Side-chain edits in a minibinder against a cupin protein

The target is a cupin domain-containing protein from unclassified Halobacteriales.

Target sequence: MSEQASTPQIRRVEDIEYESVGAADGMEKGVLVGEEHGAPNLAIRRFTLAPGGSVPRHTNEIEHEQYVLEGEYVVGIDDTEYTVSAGDTLHIPAGVVHWYRNEGDEQGAFLCAVPTGDDEIKLVE

Starting binder sequence: SENFSRRELRRVLRRLQRELREAEREGERLFARWLRRLIRMARRRLRVGAEEAAAAAEEDIFYERSFQRVARAAVNGEDIRQEFFNL

A model of the two together, with the target as the first chain:
């Protein structure tokens, strides 16, 4: 729980620090705004997925809402594969197995909105 | 960005090496690969200092935030595995 009153924030695109996602191949993550910036309830993250990149099957204890910014790539949700492209919106329920694969030759990217707080992420083999 | 003392970096290195041995024993190949990168970063800092290590390691720029969080967690005796997932 945040101990500070929320203060308005403008996060400039050039100030977002991206980092590699260790469990993925070719995925980088930037927290656009979230708990560390004084947002008490929601975080918005931007992910990029390089051509040929992938994220193995996993679950999160929290839900994810995503908006596709760039590219076209495959998202597996439970037993169904979906091809998504720029402009599409996704809801991935808490606890549901999902994965990603960018089979194309252009970068994929999406915004991801999540609740703040702890999450437990598990790989599913 | 946080600077760690040499003593702290040695603690971090020992913790990461222990985690790596366990990951290798359990066959966790992706986690082991990730740990090996962090170990290289810690060793570089111990060899040449934080400023020079950061300037020379362009390929590690995308792992810098992960390294900082993992090093802090290791110093505090906390779990580091969630930094690997970071999804």
């Amino acid at each position: 729980m945040s101990e500070q009153a929320s203060t308005p924030q403008i996060r400039r695109v050039e100030d977002i620090e991206y980092e590699s996602v260790g469990a993925a191949d070719g995925m980088e993550k930037g927290v656009l705004v979230g708990e560390e910036h004084g947002a008490p309830n929601l975080a918005i993250r931007r992910f990029t997925l390089a051509p040929g990149g992938s994220v193995p099957r996993h679950t999160n204890e929290i839900e994810h809402e995503q908006y596709v910014l760039e590219g076209e790539y495959v998202v597996g949700i439970d037993d169904t594969e979906y091809t998504v492209s720029a402009g599409d919106t996704l809801h991935i329920p808490a606890g549901v197995v999902h994965w990603y694969r960018n089979e194309g030759d252009e970068q994929g990217a999406f915004l991801c909105a999540v609740p703040t707080g702890d999450d437990e992420i598990k790989l599913v083999e | 960005s946080e600077n760690f003392s040499r003593r702290e970096l040695r603690r971090v290195l020992r913790r990461l090496q222990r985690e790596l041995r366990e990951a290798e024993r359990e066959g966790e190949r992706l986690f082991a690969r990730w740990l090996r990168r962090l170990i290289r970063m810690a060793r570089r800092r111990l060899r040449v200092g934080a400023e020079e290590a950061a300037a020379a390691a362009e390929e590690d720029i995308f792992y810098e935030r992960s390294f900082q969080r993992v090093a802090r967690a290791a110093v505090n005796g906390e779990d580091i595995r969630q930094e690997f997932f970071n999804l």

Each effect rests on the score of a predicted interface, so structures and outcomes alike are computed, not measured.

The first step, p.Leu30Tyr/p.Tyr63Trp/p.Arg65Leu, is predicted to be harmful to the starting binder, which remains the parent. In that parent, Leu30 grazes target Ala23, Tyr63 lies against target Ser20, and Arg65 forms salt bridges with target Glu17 and Glu36. The variant cannot be placed reliably, but leucine's inability to pair with acids may contribute.

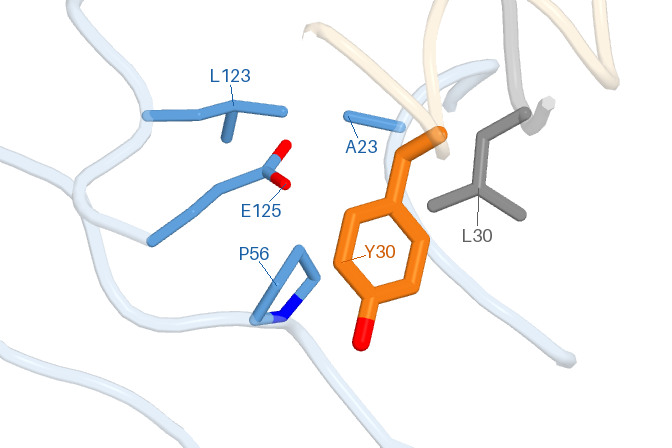
Binder edit p.Leu30Tyr, with the old side chain in gray, the new in orange, and target Ala23, Pro56, Leu123 and Glu125 in blue. The close-ups each come from a single predicted structure, whose polar contacts are dashed; the text counts only contacts that most of the models share.

With p.Arg65His/p.Phe84Leu, predicted affinity falls. The parent's Phe84, in helix 5, rests on target Gly22 and Ala23 and hydrogen-bonds to them backbone to backbone. Leucine could keep such bonds, whereas a mostly neutral histidine would probably weaken the salt bridges at binder position 65. No dependable pose emerges to check either idea.

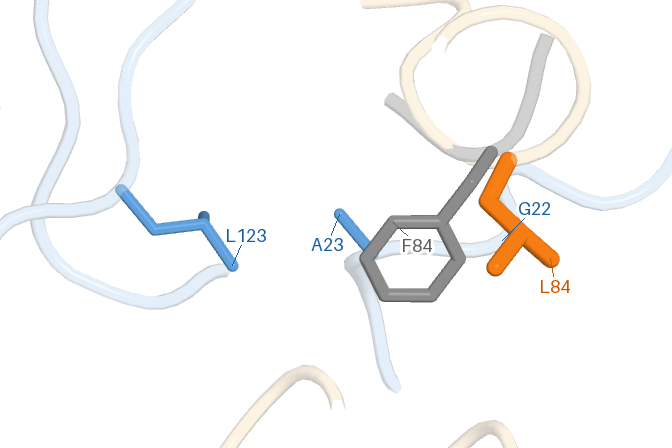
Binder edit p.Phe84Leu beside target Gly22, Ala23 and Leu123.

The step p.Arg33Leu/p.Trp34Leu/p.Leu87Trp is expected to hurt. In the parent's helix 2, Arg33 brushes target Ala24 and Asp25, and Trp34 covers target Gly22. The binder's terminal Leu87 sits among target Val21, Val55 and His58. Tryptophan may be too bulky there, although the variant's placement is uncertain.

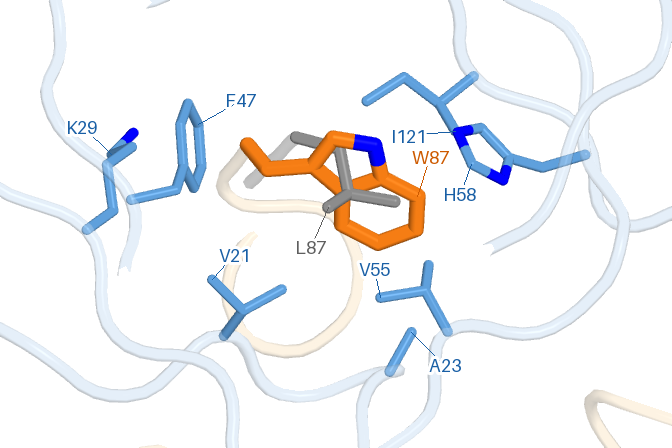
Binder edit p.Leu87Trp with target Val21, Phe47, Val55 and His58.

The pair p.Arg69Ala/p.Phe85Trp is inferior by the score. It removes the binder charge that pairs with target Glu19 and enlarges the ring lying on target Ile121 and Leu123. Either change could matter, and the new contacts cannot be assigned.

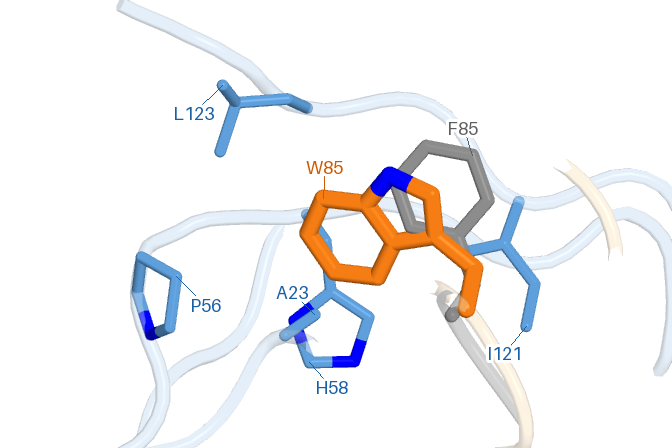
Binder edit p.Phe85Trp near target Ala23, Ile121 and Leu123.

With p.Phe62Ala/p.Tyr63Ala/p.Leu87Phe, predicted affinity rises sharply. Binder Phe87 keeps leucine's contacts with target Val21, Val55 and His58 and also reaches Ala23, Phe47 and Ile121, suggesting that it fills this largely nonpolar pocket better. In binder helix 4, Ala62 retains the old packing partners and the backbone hydrogen bond to target Ser20, while Ala63 only skims that serine. The removed rings thus appear dispensable, though no edit can be credited alone. All three pass into the new parent.

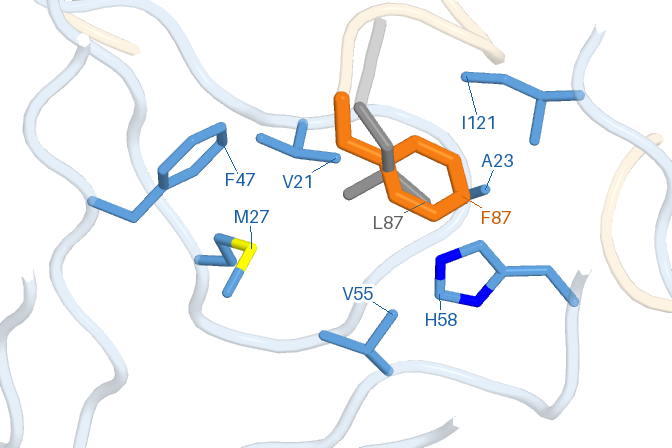
Binder edit p.Leu87Phe among target Val21, Ala23, Phe47, Val55, His58 and Ile121.

The step p.Phe84Thr/p.Phe85Met is predicted to be harmful. Binder Thr84 makes backbone hydrogen bonds with target Gly22 and Ala23 but loses the ring's packing against them and Leu123. Binder Met85 still meets target Ile121 and Leu123 and adds Ala23. Nearby, binder Asn86 loses hydrogen bonds to the target backbone at Ser20 and Gly22, which may be part of the cost.

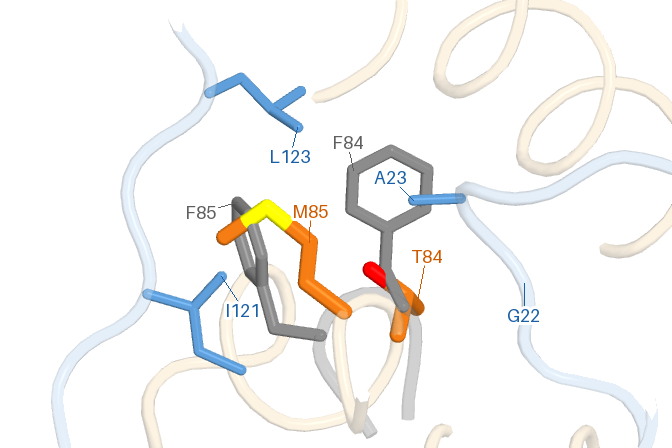
Binder edits p.Phe84Thr/p.Phe85Met with target Gly22, Ala23, Ile121 and Leu123.

In helix 4, p.Arg65Asp/p.Ser66Val is expected to hurt. The parent's Arg65 pairs with target Glu17 and hydrogen-bonds to the backbone of target Tyr18. Aspartate holds no lasting contact, plausibly because this acidic stretch repels it. Binder Val66, like the serine before it, only grazes target Ser20, and binder Ala62 loses its backbone bond to that residue.

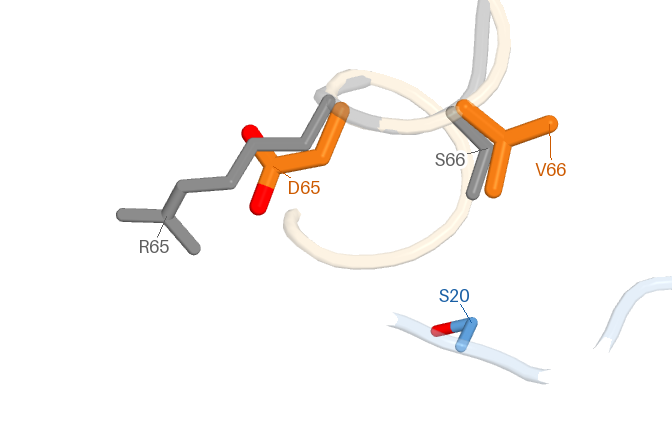
Binder edits p.Arg65Asp/p.Ser66Val near target Ser20, with the old binder laid onto the new pose.

The pair p.Arg65His/p.Phe87Trp is far inferior by the score. Binder His65 keeps the bond to target Tyr18 but lacks the salt bridge to target Glu17. Binder Trp87 meets the same pocket residues as phenylalanine and adds a hydrogen bond to target His58. Lost charge or crowding may contribute, but the contacts hardly explain so large a drop.

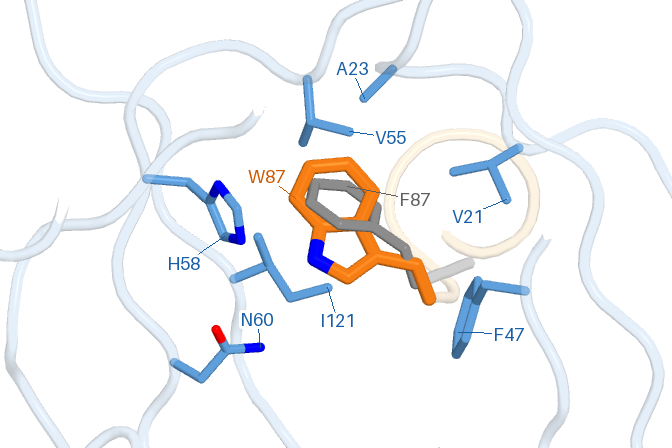
Binder edit p.Phe87Trp among target Val21, Phe47, Val55, His58 and Ile121.

The step p.Ile61Pro/p.Phe84Ser is predicted to be helpful. Binder position 61, in helix 4, has no persistent target contact before or after, so proline may act by restricting the backbone. Binder Ser84 gives up the ring's packing and bonds through its backbone to target Gly22 instead of Ala23. Binder Glu28 now meets target Leu123, and binder Leu30 moves from target Pro56 to Ala24 and Asp25. The benefit may lie in this resettling, and both edits are carried forward.

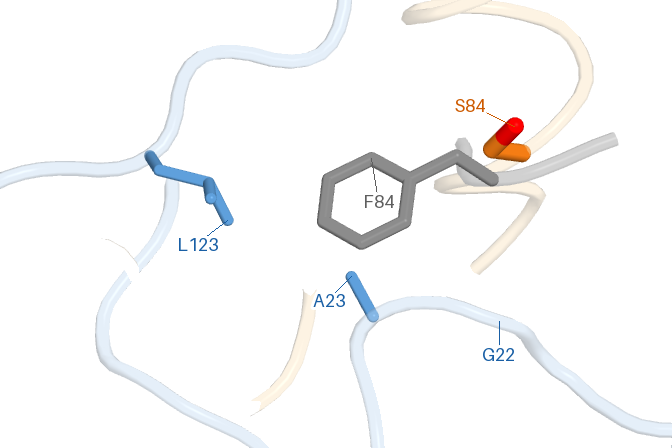
Binder edit p.Phe84Ser beside target Gly22, Ala23 and Leu123.

The combination p.Glu26Arg/p.Ala57Gly/p.Phe85Leu is superior by the score. Binder positions 26 and 57, in helices 1 and 3, make no stable target contact in either form. Binder Leu85 keeps target Ile121 and Leu123 while releasing Ala23, and binder Phe31 joins it against Leu123. A branched aliphatic side chain may suit this patch, but the other edits could also contribute. This variant becomes the parent.

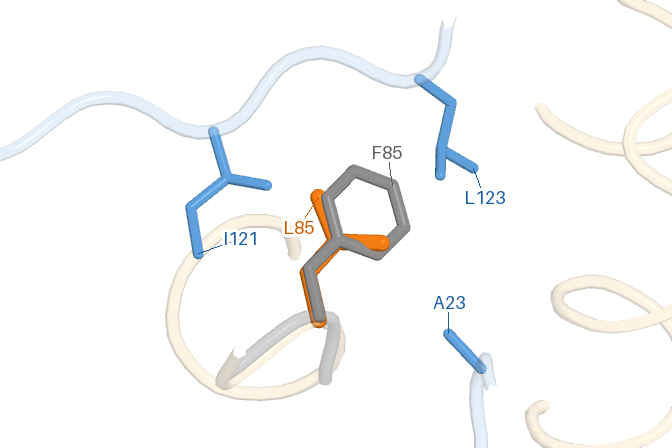
Binder edit p.Phe85Leu with target Ala23, Ile121 and Leu123.

With p.Leu30Trp/p.Ala62Trp/p.Asn86Leu, predicted affinity falls steeply. The parent's Ala62 lies against target Glu19 and Glu28, close enough to bond with the target backbone at Ser20, while its Asn86 hydrogen-bonds to target Lys29. Tryptophan may obstruct the first arrangement, and leucine lacks the polar side chain used in the second. The variant has no trustworthy pose.

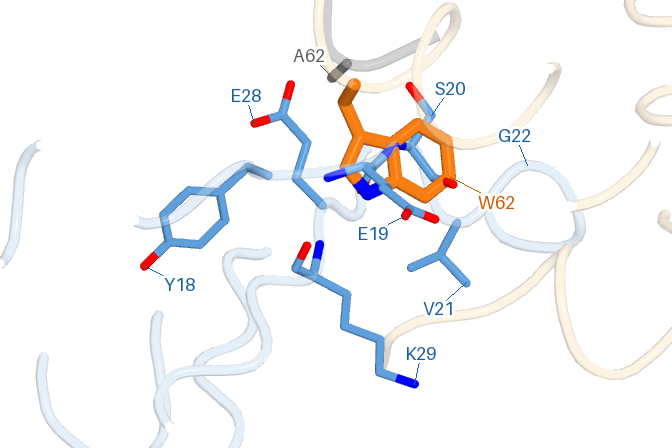
Binder edit p.Ala62Trp near target Glu19, Ser20 and Glu28, with the variant laid onto the parent's pose.

The step p.Glu28Met/p.Arg65Gln/p.Leu85Ala is expected to hurt greatly. In the parent, binder Glu28 and Leu85 both touch target Leu123, and Leu85 also covers target Ile121. Alanine probably leaves that patch exposed, while glutamine removes a positive charge near target Glu17. How the variant would dock is unresolved.

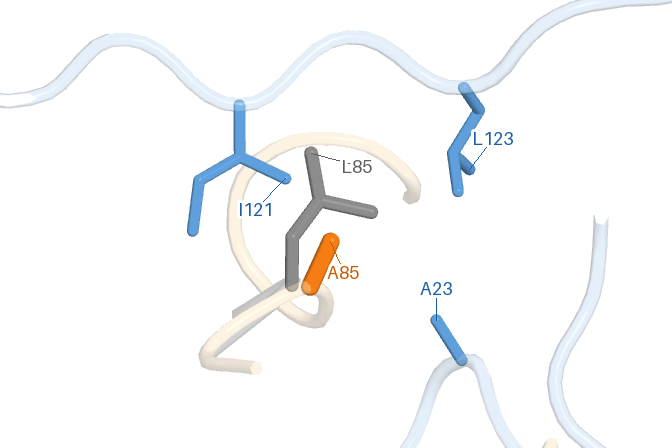
Binder edit p.Leu85Ala with target Ala23, Ile121 and Leu123.

The pair p.Arg65Ala/p.Asn86Phe is predicted to be very harmful. Neither new side chain can form the hydrogen bonds that the old ones make to target Tyr18 and Lys29, respectively. Their loss is a plausible cause, though no reliable complex is available to show it.

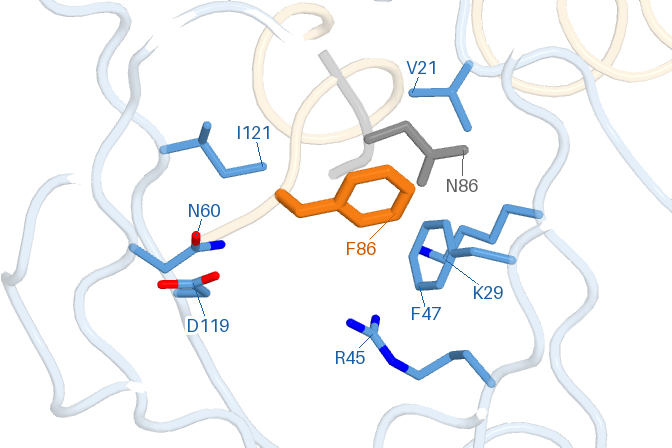
Binder edit p.Asn86Phe near target Lys29, Arg45 and Phe47, with the variant laid onto the parent's pose.

The combination p.Arg69Tyr/p.Leu85Phe is much inferior by the score. It removes the binder's salt bridge to target Glu19 and restores a ring facing target Ile121 and Leu123, leaving the pose uncertain. Because earlier parents accommodate Phe85, suspicion falls more on the lost arginine.

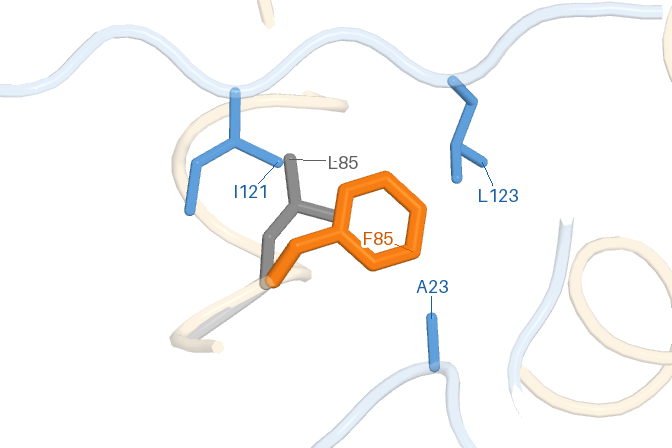
Binder edit p.Leu85Phe beside target Ala23, Ile121 and Leu123.

After p.Ala63Ser/p.Gln82Leu/p.Phe87Tyr, predicted affinity falls a long way. The parent's Ala63 bonds through its backbone to target Ser20, and its Gln82 lies along target Glu120 and Ile121, hydrogen-bonding to the latter's backbone. Leucine cannot replace that side-chain bond, and tyrosine would bring a hydroxyl into the mostly nonpolar pocket. Without a credible pose, both explanations are tentative.

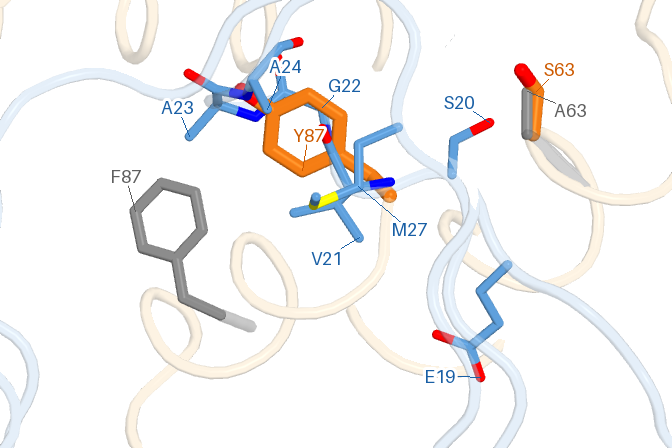
Binder edits p.Ala63Ser/p.Phe87Tyr near target Ser20, Val21 and Ala23, with the variant laid onto the parent's pose.

The step p.Leu30Ala/p.Gln82Arg/p.Phe87Leu is predicted to be strongly harmful. Binder position 30 stays marginal, while Arg82 trades the hydrogen bond to target Ile121 for a salt bridge with target Asp118. Binder Leu87 gains a backbone bond to target Asn60 but no longer reaches target Pro56 or Leu123. The new polar contacts apparently fail to repay the lost fit.

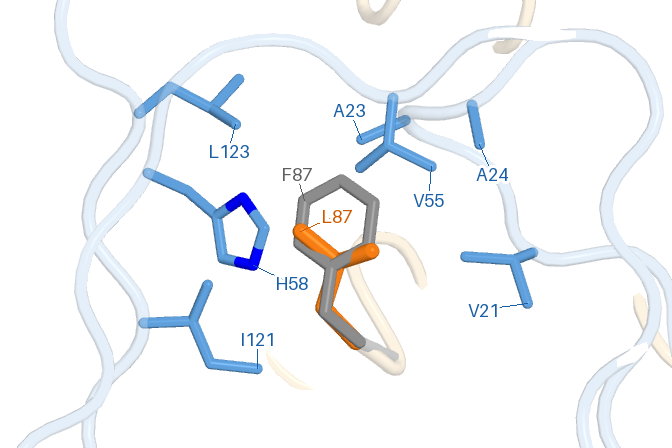
Binder edit p.Phe87Leu among target Val21, Val55, His58, Ile121 and Leu123.

The combination p.Leu30Gln/p.Asn86Gln/p.Phe87His is expected to hurt severely. It lengthens the binder amide that meets target Lys29 and offers a smaller, more polar ring to the pocket around target Val21 and Val55. Both changes might loosen the binder's tail, but the variant cannot be positioned with confidence.

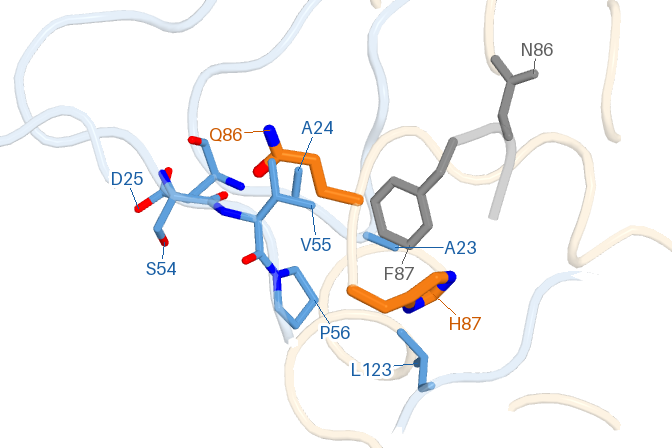
Binder edits p.Asn86Gln/p.Phe87His near target Ala23, Val55, Pro56 and Leu123, with the variant laid onto the parent's pose.

The step p.Leu30Tyr/p.Pro61Lys/p.Leu85Phe is far inferior by the score. The binder shifts, and its Phe85 now meets the pocket residues that surround Phe87 in the parent. Binder Tyr30 engages target Asp25, Gly26, Ala50 and Pro51, while binder Lys61 finds no steady partner. Binder Glu28 and Phe31 leave target Leu123, and binder Arg33 loses its salt bridge to target Asp25. The added contacts seem to come at the expense of a better arrangement.

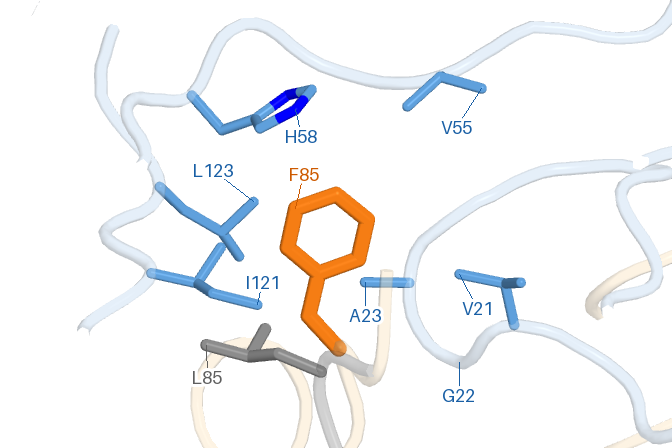
Binder edit p.Leu85Phe with target Val21, Val55, His58, Ile121 and Leu123.

With p.Phe31Leu/p.Leu85Gly, predicted affinity falls sharply. Both original binder side chains press against target Leu123. Shrinking one and deleting the other probably dismantles this nonpolar cluster, and glycine may also loosen helix 5. The variant's own contacts remain undetermined.

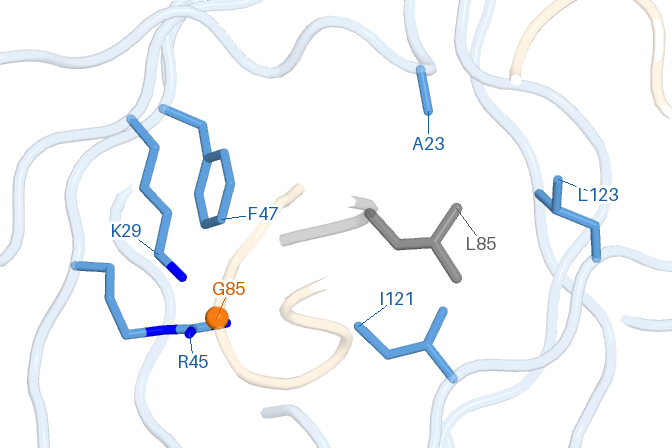
Binder edit p.Leu85Gly near target Ala23, Ile121 and Leu123, with the variant laid onto the parent's pose.

The best design overall is the standing parent, p.Glu26Arg/p.Ala57Gly/p.Ile61Pro/p.Phe62Ala/p.Tyr63Ala/p.Phe84Ser/p.Phe85Leu/p.Leu87Phe. It is far superior to the start by the score, and its interface is confidently predicted.

Final binder sequence: SENFSRRELRRVLRRLQRELREAERRGERLFARWLRRLIRMARRRLRVGAEEAAAAGEEDPAAERSFQRVARAAVNGEDIRQESLNF

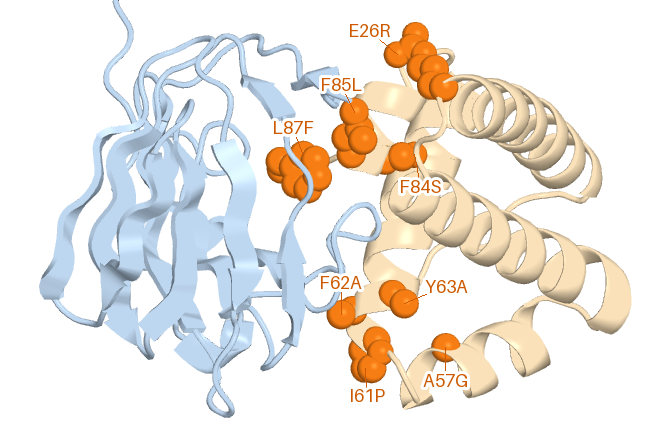
The whole final complex, with the target in pale blue, the binder in pale orange and side chains that differ from the start as orange spheres.

Because every step combines edits, the preferences of single positions are inferences. The predictions favor phenylalanine at binder position 87, in the pocket lined by target Val21, Ala23, Val55, Pro56, His58, Ile121 and Leu123, over leucine, histidine, tyrosine or tryptophan. They favor leucine at binder position 85 against target Ile121 and Leu123, supported by binder Phe31. Beside this nonpolar core, they favor the amides of binder Asn86 and Gln82, bonded to target Lys29 and the backbone of target Ile121.

Along target Glu17 to Ser20, the predictions favor arginines at binder positions 65 and 69 facing the acids, with alanine sufficient at 62 and 63. Serine at binder position 84 is favored together with proline at 61. They disfavor replacing those arginines, putting a nonpolar residue at binder position 82 or 86, cutting position 85 down to alanine or glycine, and gaining peripheral contacts at the cost of shifting the core.